# Mutating a nanobody against a BrnT family toxin

The target is a BrnT family toxin from an Acidobacteriota bacterium: MFRWDESKREKVIAEHGVDFAGIEDVFDDPFGVYYDDFNHSGEEMRYAVIGKTARYGLVILIFSAQGEEIRFITARRAEKWMVKKYERQRKRY

The starting binder is a nanobody: QVQLQESGGGLVQAGGSLRLSCAASRSVGLPIAFNWYRQPPGMQRELVATIRMMGGTFYADSVKGRFTISRDRARNTVYLQMNSLKPEDTGVYYCNAEFLGYGGKGKEDYWGQGTQVTVSS

Here is the predicted structure of the unmutated complex.
């Protein structure tokens, strides 16, 4: 279901301090905020989710989806503007 | 494109139980959540329960401990087990699915036609 490139995983840990293996629970956050990444809408559509993880708190994850297979592309802790977007979504429920 | 079909509604006395089913058609999108909503008579539709892609659940305070949402992935069906029903649970219950579509469409919501639940005192 979830896949990633191991060399990319190591790079994201080094650059952002976030491990792909520790953020799969982002998809269980009922307040997660989803975006399309139109800049990469060629043959594979990319998405972003801003959501809570147990290990890192609020993160942004860039991923692609084909059927039920999800490929992680990059991730990092949420910036201040992302936190504001997330809190607005949460206030609606 | 996803089609949802609810079933299992009906008339039941207070304290009774019902199980609602929502069968989803096959789809090529990514299901990220399934929801049950209800609309009480003369009121707005309200969220009752959610099951998310990794199996996480959420319940409205008014139904916690009485209702259970579950998913059978093999049958592509979502259930709402409703126990200890009260007259206040009366309403039309709707299945809702949140999908990430292909081709840049983003998140899309699909709705069933609804099934009536009536709880008599």
């Amino acid at each position: 279901m979830f896949r990633w490139d191991e060399s990319k995983r190591e790079k994201v840990i080094a650059e952002h301090g976030v491990d792909f293996a520790g953020i799969e629970d982002v998809f269980d956050d009922p307040f997660g905020v989803y975006y399309d990444d139109f800049n990469h809408s060629g043959e594979e559509m990319r998405y972003a989710v801003i959501g809570k993880t147990a290990r890192y708190g609020l993160v942004i994850l860039i991923f692609s989806a084909q059927g039920e297979e999800i490929r992680f592309i990059t991730a990092r802790r949420a910036e201040k503007w992302m936190v504001k977007k997330y809190e607005r979504q949460r206030k609606r429920y | 494109q996803v089609q949802l079909q609810e079933s299992g509604g009906g008339l039941v006395q207070a304290g009774g139980s019902l199980r609602l089913s929502c069968a989803a058609s096959r789809s090529v999108g990514l299901p990220i959540a399934f929801n049950w909503y209800r609309q009480p008579p003369g009121m707005q539709r309200e969220l009752v329960a959610t099951i998310r892609m990794m199996g996480g659940t959420f319940y409205a305070d008014s139904v916690k401990g009485r209702f259970t949402i579950s998913r059978d992935r093999a049958r592509n069906t979502v259930y709402l087990q409703m126990n200890s029903l009260k007259p206040e649970d009366t309403g039309v219950y709707y299945c809702n699915a949140e999908f990430l579509g292909y081709g840049g469409k983003g998140k899309e919501d699909y709705w069933g036609q609804g099934t009536q639940v009536t709880v008599s005192s």

The site combines the target's strand residues Phe2, Tyr34, Asp36, Tyr47, Phe63 and Ile70, helical Phe27 and Asp28, and loop residues such as Pro30, Met45 and Glu68. The nanobody approaches with its loops CDR1, CDR2 and CDR3. All structures and binding effects here are computed, not measured.

Numbering is sequential along each chain, without an antibody scheme. Residues belong to the binder unless marked as the target's. Each step mutates the parent sequence, meaning the best design so far.

## Step 1

Q: Does Gly55→Arg/Lys105→Ala reduce the binder's predicted affinity?

A: Yes, it reduces it. In the parent, the backbone of CDR2's Gly55 hydrogen-bonds to the target's Asp28, and CDR3's Lys105 grazes the target's Asp36. The variant has no reliable pose. Arginine might complement aspartate, but could strain a turn suited to glycine; losing the lysine may also matter.

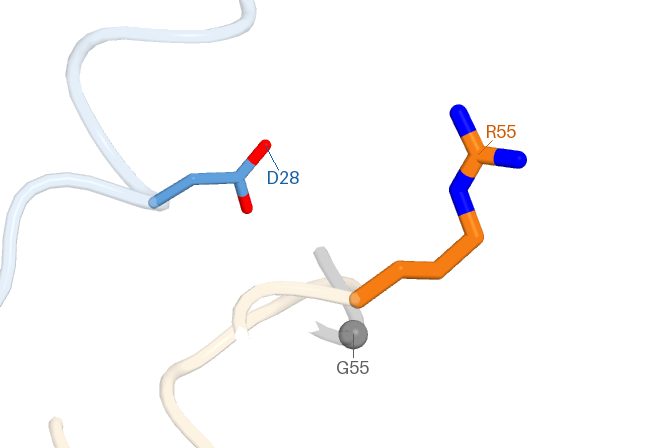
Gly55→Arg beside the target's Asp28, with the old side chain gray, the new one orange and target residues blue. Throughout, dashed lines are the polar contacts of just the one model drawn; the description keeps to bonds found in a majority of the models.

## Step 2

Q: Would Met53→Leu/Gly106→His be expected to disrupt binding?

A: Yes, predicted binding suffers. CDR2's Met53 rests against the target's Phe27 and Ile70, while CDR3's Gly106 makes a backbone hydrogen bond to the target's Asp36. Leucine stays hydrophobic and histidine adds a polar ring, but the variant cannot be placed with confidence, leaving the cause open.

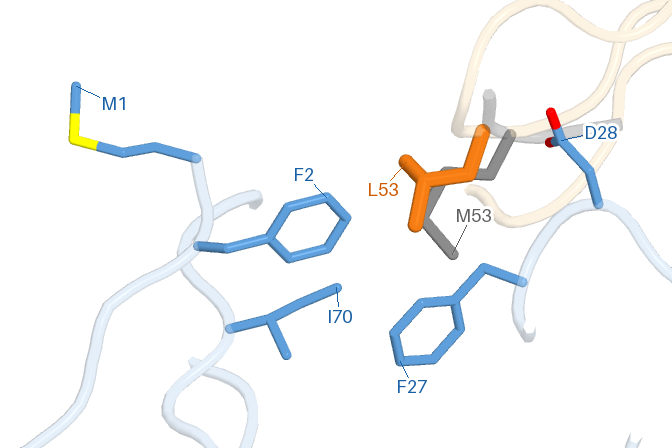
Met53→Leu near the target's Phe2, Phe27 and Ile70.

## Step 3

Q: Is Gly103→Ser/Gly104→Asp a stronger or weaker binder than the parent sequence?

A: Weaker, by prediction, with an uncertain pose. These CDR3 glycines only brush the target, around its Asp36, Phe38 and Met45. The loop may need their flexibility, or the new aspartate may repel the target's Asp36.

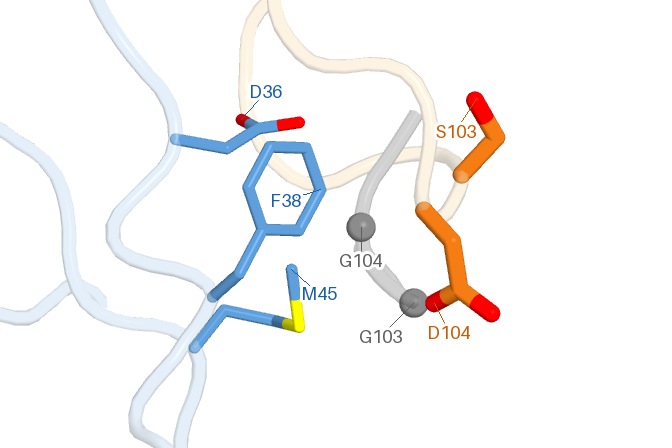
Gly103→Ser/Gly104→Asp near the target's Asp36, Phe38 and Met45.

## Step 4

Q: Does Met53→Leu/Gly106→Val lower the computed affinity?

A: No, it raises it, and this becomes the parent sequence. Leu53 keeps the target's Phe27 but leaves its Ile70. Val106 trades the backbone hydrogen bond for packing along the target's Tyr34, Tyr35 and Asp36. Only position 106 differs from step 2, so valine suits it better than histidine, perhaps because a compact hydrophobic group fits against this strand.

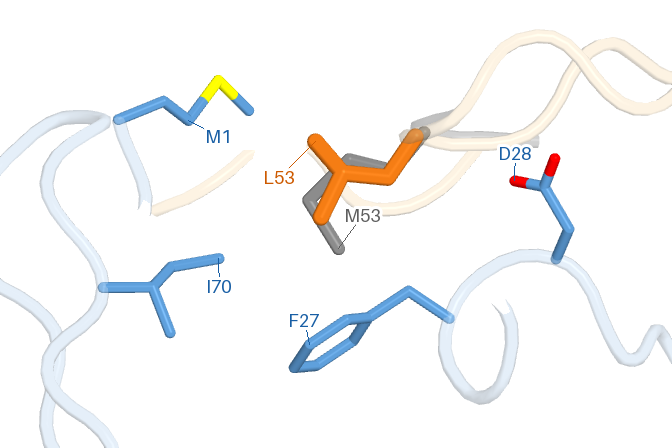
Met53→Leu near the target's Phe27, Asp28 and Ile70.

## Step 5

Q: Would Leu30→Glu/Arg52→Phe/Gly55→Leu/Gly56→Arg disrupt binding?

A: Yes, severely, in the prediction. CDR1's Leu30 lies on the target's Ala65 and Ile70, an unpromising place for a charge. In CDR2, Arg52 hydrogen-bonds to the backbone of the target's Phe27 and Asp29, which a phenyl ring cannot do, and both glycines beside the target's Asp28 become bulky. No dependable pose emerges, and the blame cannot be divided.

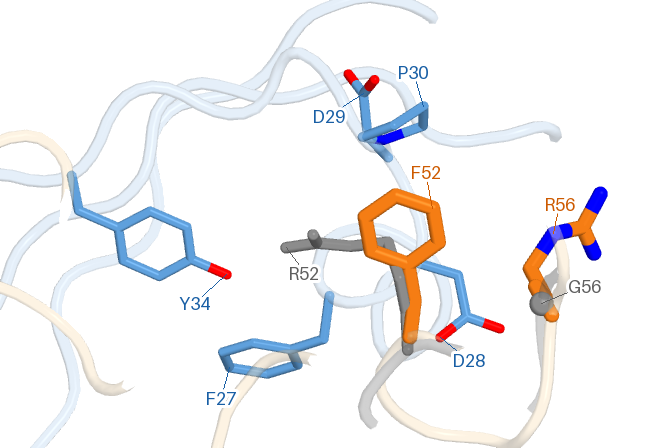
Arg52→Phe/Gly56→Arg laid onto the parent's pose, near the target's Phe27, Asp28, Asp29 and Pro30.

## Step 6

Q: Is Leu53→Met/Leu100→Gly/Gly101→Asp/Val106→Asp stronger or weaker than the parent sequence?

A: It is predicted to be much weaker and has no clear pose. Methionine returns beside the target's Phe27. CDR3 gives up Leu100, which sits among the target's Tyr34, Tyr47 and Phe63. Aspartates replace Gly101, backbone-bonded to the target's Tyr47, and Val106, next to the target's Asp36. Lost hydrophobic packing and charge repulsion are both plausible causes.

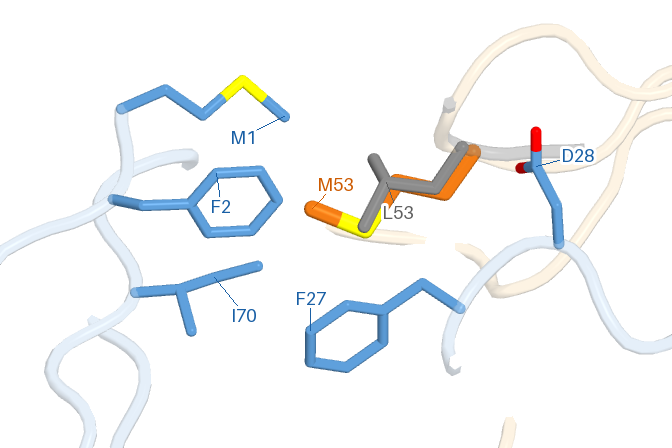
Leu53→Met laid onto the parent's pose, near the target's Phe2, Phe27 and Ile70.

## Step 7

Q: Does Gly56→His reduce the predicted affinity?

A: No, it raises it, giving a new parent sequence. Glycine offered the target's Asp28 a backbone hydrogen bond; histidine both hydrogen-bonds to it and packs against it. Arg52 also bonds to that aspartate's backbone and Leu53 reaches the target's Phe2, although Met54 loses its backbone bond and Arg52 its packing on the target's Asp29. Fuller contact around the aspartate may explain the gain.

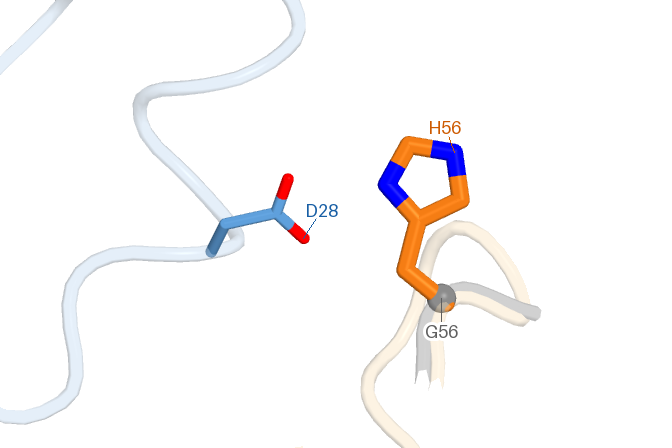
Gly56→His beside the target's Asp28, with the old binder laid onto the new pose.

## Step 8

Q: Would Pro31→Arg/His56→Arg be expected to disrupt binding?

A: Yes, predicted binding drops sharply. CDR1's Arg31 turns proline's packing on the target's Glu68 into a salt bridge. Arg56 still lies against the target's Asp28 but lacks histidine's hydrogen bond, while Met54 regains its own. These contacts hardly explain so large a loss; proline may help shape CDR1.

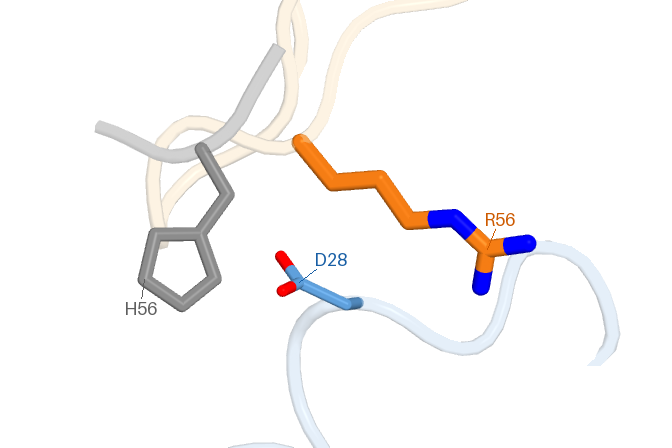
His56→Arg beside the target's Asp28.

## Step 9

Q: Is His56→Asn/Tyr102→Glu a stronger or weaker binder than the parent sequence?

A: Weaker, as modelled. Asn56 preserves the hydrogen bond and packing with the target's Asp28, though Leu53 leaves the target's Phe2. In CDR3, Tyr102 covered the target's His40 and Met45, whereas glutamate reaches only the methionine. Swapping a ring for a charge is a plausible cause, but is not tested alone.

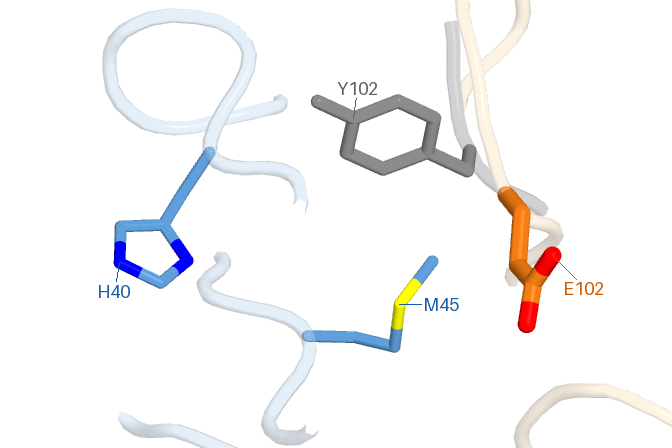
Tyr102→Glu near the target's His40 and Met45.

## Step 10

Q: Does Leu30→Phe/Pro31→Ala/Arg52→Gln/Phe58→Tyr lower the computed affinity?

A: Yes, greatly, and the pose becomes unreliable. In the parent, Leu30 and Pro31 meet the target's Glu68, with Leu30 also on its Ile70. Arg52 bonds to the target's backbone from Phe27 to Asp29, and CDR2's Phe58 skims the target's Asp28. A reshaped CDR1 or the shorter side chain at 52 could be responsible.

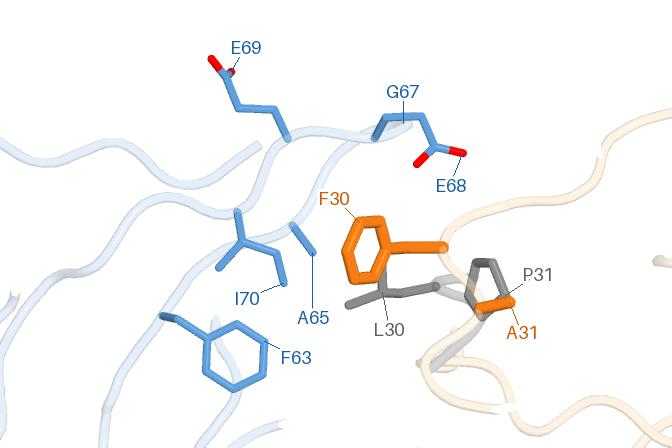
Leu30→Phe/Pro31→Ala near the target's Phe63, Ala65, Glu68 and Ile70.

## Step 11

Q: Would Tyr102→Met/Lys107→Trp disrupt binding?

A: Yes, the predicted loss is large, and no convincing pose remains. Tyr102 again gives up the ring that lies on the target's His40 and Met45. Lys107 has no lasting target contact, but tryptophan's bulk could crowd CDR3. Either mutation might account for the result.

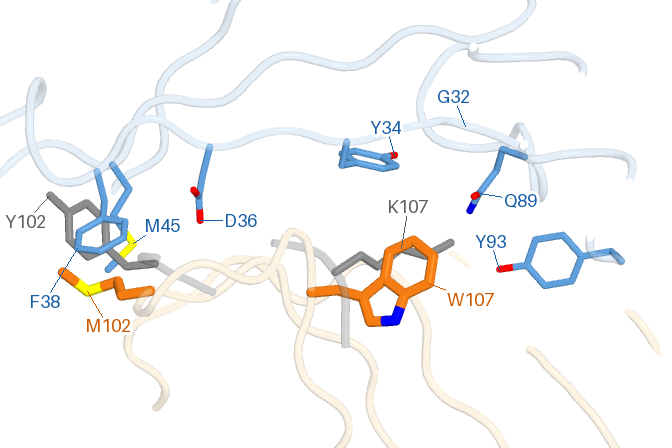
Tyr102→Met/Lys107→Trp near the target's Tyr34, Asp36, Phe38 and Met45.

## Step 12

Q: Is His56→Ala stronger or weaker than the parent sequence?

A: Neither: it is predicted to be about on par, so histidine stays. Alanine still packs against the target's Asp28 and hydrogen-bonds through its backbone, as Met54 now does too. Phe58 gains the target's Pro30, while Val106 loses contact with the target's Tyr47. Histidine's ring therefore seems dispensable.

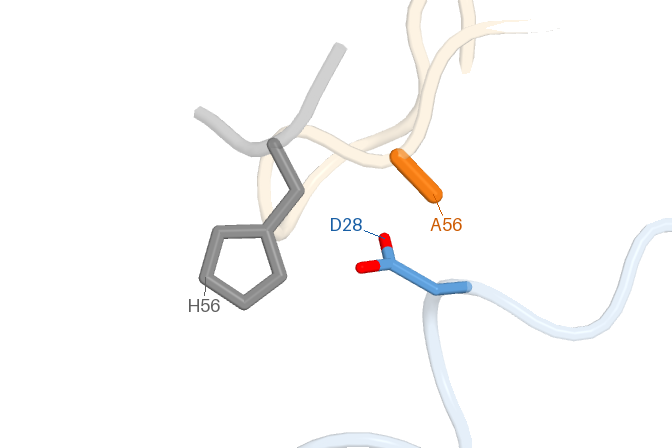
His56→Ala beside the target's Asp28.

## Step 13

Q: Does Ile32→Leu/Asn35→Lys/Arg52→Met/Phe58→Tyr reduce the predicted affinity?

A: No, it raises it, and all four mutations enter the parent sequence. In CDR1, Leu32 inherits isoleucine's contact with the target's Tyr34, and position 35 still makes no steady contact. Met52 forfeits arginine's hydrogen bonds but keeps packing against the target's Asp28 and Pro30. Tyr58 now bonds to that aspartate's backbone and leans on the proline, perhaps compensating. Met54 recovers its backbone bond, and Leu53 leaves the target's Phe2. The credit belongs to the group.

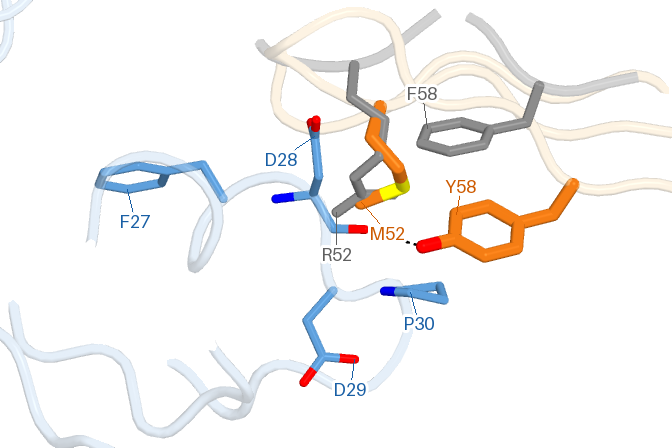
Arg52→Met/Phe58→Tyr near the target's Phe27, Asp28, Asp29 and Pro30.

## Step 14

Q: Would Ser27→Arg/Gly101→Leu be expected to disrupt binding?

A: Yes, predicted binding weakens. CDR1's Arg27 replaces serine's hydrogen bond to the target's Glu68 with a salt bridge, but Leu30, Pro31 and framework Arg71 lose their contacts with that glutamate. Leu101 loses glycine's backbone bond to the target's Tyr47, although Tyr102 now packs there. The new ion pair may simply displace existing interactions.

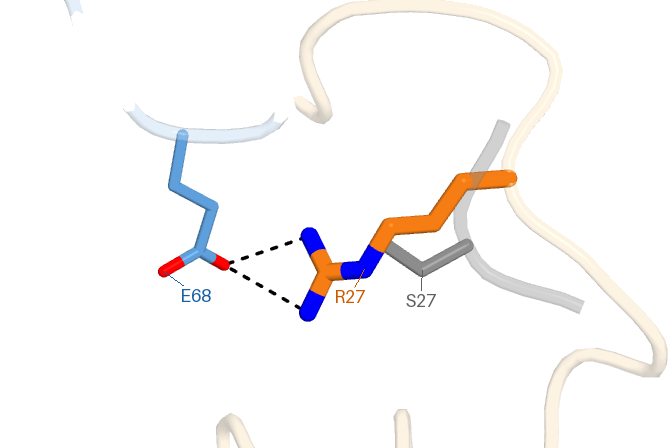
Ser27→Arg beside the target's Glu68, with the old binder laid onto the new pose.

## Step 15

Q: Is His56→Ala/Lys107→Val a stronger or weaker binder than the parent sequence?

A: Stronger, by prediction, so both are carried forward. Ala56 packs against the target's Asp28 and swaps histidine's hydrogen bond for a backbone one, joined by Gly55. Lys107 by now touches the target's Tyr34, and valine keeps that contact without a charge. Alanine alone was neutral in step 12, which hints at valine, but the parent has since changed.

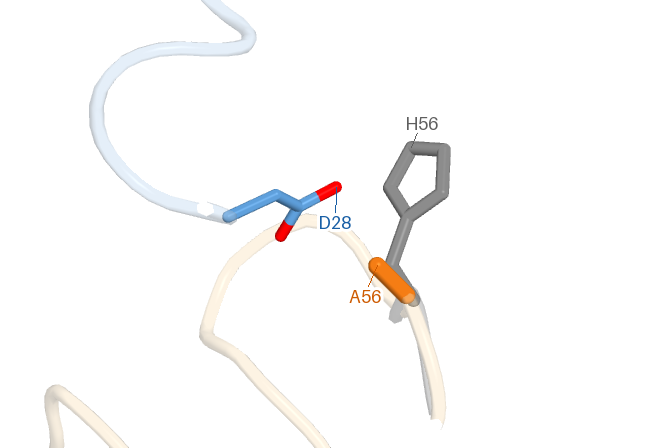
His56→Ala next to the target's Asp28.

## Step 16

Q: Does Gly104→Pro lower the computed affinity?

A: No, it leaves it about as is, and glycine is retained. Neither residue has a steady target contact. Since rigid proline is tolerated, flexibility at 104 seems unnecessary in this parent.

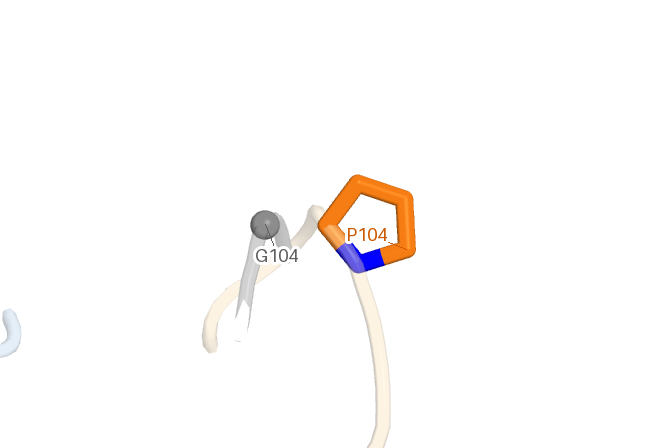
Gly104→Pro, with no target residue close enough to be drawn.

## Step 17

Q: Would Met52→Lys/Ala56→His disrupt binding?

A: Yes, predicted binding falls steeply. Lys52 stays against the target's Asp28 but loses methionine's contact with the target's Pro30. His56 packs on the aspartate without alanine's backbone bond. Histidine served in earlier parents, so lysine is the likelier culprit, perhaps because it neither covers the proline nor bonds as arginine did.

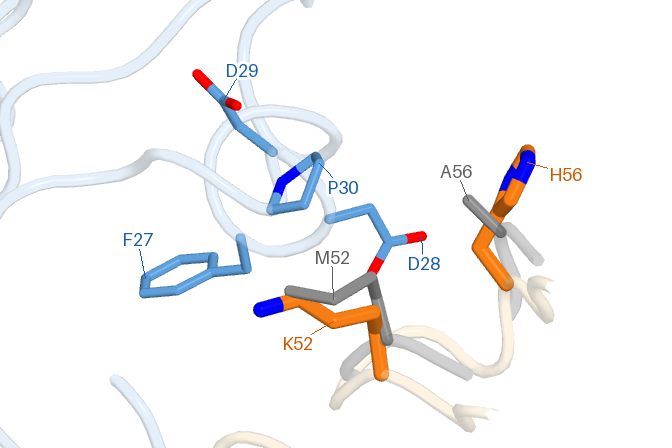
Met52→Lys/Ala56→His near the target's Phe27, Asp28, Asp29 and Pro30.

## Step 18

Q: Is Leu100→Tyr/Tyr102→Ile stronger or weaker than the parent sequence?

A: Much weaker, as modelled. Tyr100 keeps the target's Phe63 but exchanges its Tyr47 for Phe27 and Tyr34. Ile102 loses tyrosine's contact with the target's Met45. Gly101's backbone bond and Pro31's packing also disappear, while Leu53 picks up the target's Met1. The larger residue at 100 may push CDR3 out of place, though isoleucine could contribute.

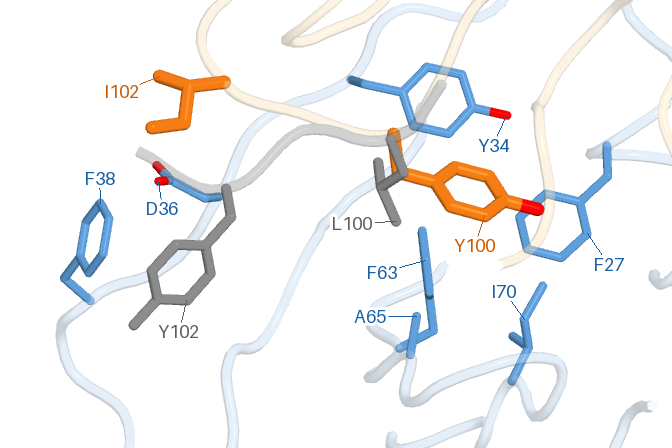
Leu100→Tyr/Tyr102→Ile near the target's Phe27, Tyr34, Phe38 and Phe63.

## What this target wants

The best design comes from step 15 and is predicted to bind far better than the start, with a confidently modelled interface: QVQLQESGGGLVQAGGSLRLSCAASRSVGLPLAFKWYRQPPGMQRELVATIMLMGATYYADSVKGRFTISRDRARNTVYLQMNSLKPEDTGVYYCNAEFLGYGGKVVEDYWGQGTQVTVSS

It carries Ile32→Leu/Asn35→Lys/Arg52→Met/Met53→Leu/Gly56→Ala/Phe58→Tyr/Gly106→Val/Lys107→Val.

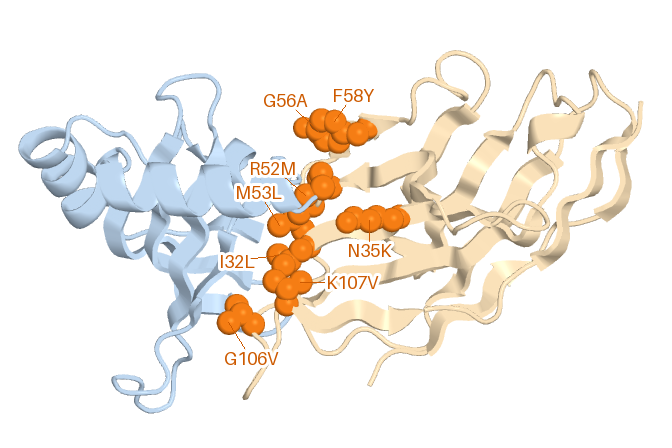
The final complex, with the target pale blue, the binder pale orange and mutated side chains as orange spheres.

The predictions favor a CDR2 that surrounds the target's Asp28 with backbone hydrogen bonds from Met54, Gly55 and Ala56, with histidine also workable at 56. Tyr58 bonds to that aspartate's backbone and joins Met52 on the target's Pro30. Hydrophobic Leu53 and Met54 cover the target's Phe27 and Phe2.

Elsewhere they favor modest aliphatic side chains: Leu32, Val106 and Val107 around the target's Tyr34, Leu100 against its Tyr47 and Phe63, and Leu30 and Pro31 by its Glu68 and Ile70. Gly101 supplies a backbone bond to the target's Tyr47, and Tyr102 sets a ring against its Met45.

They disfavor histidine at 106 and, judging only from combined mutations, lysine at 52, bulk at 55, acidic residues in CDR3 and replacements at 100 to 102. Although the site is acidic, every variant that introduces arginine is predicted to bind worse, even when a salt bridge forms.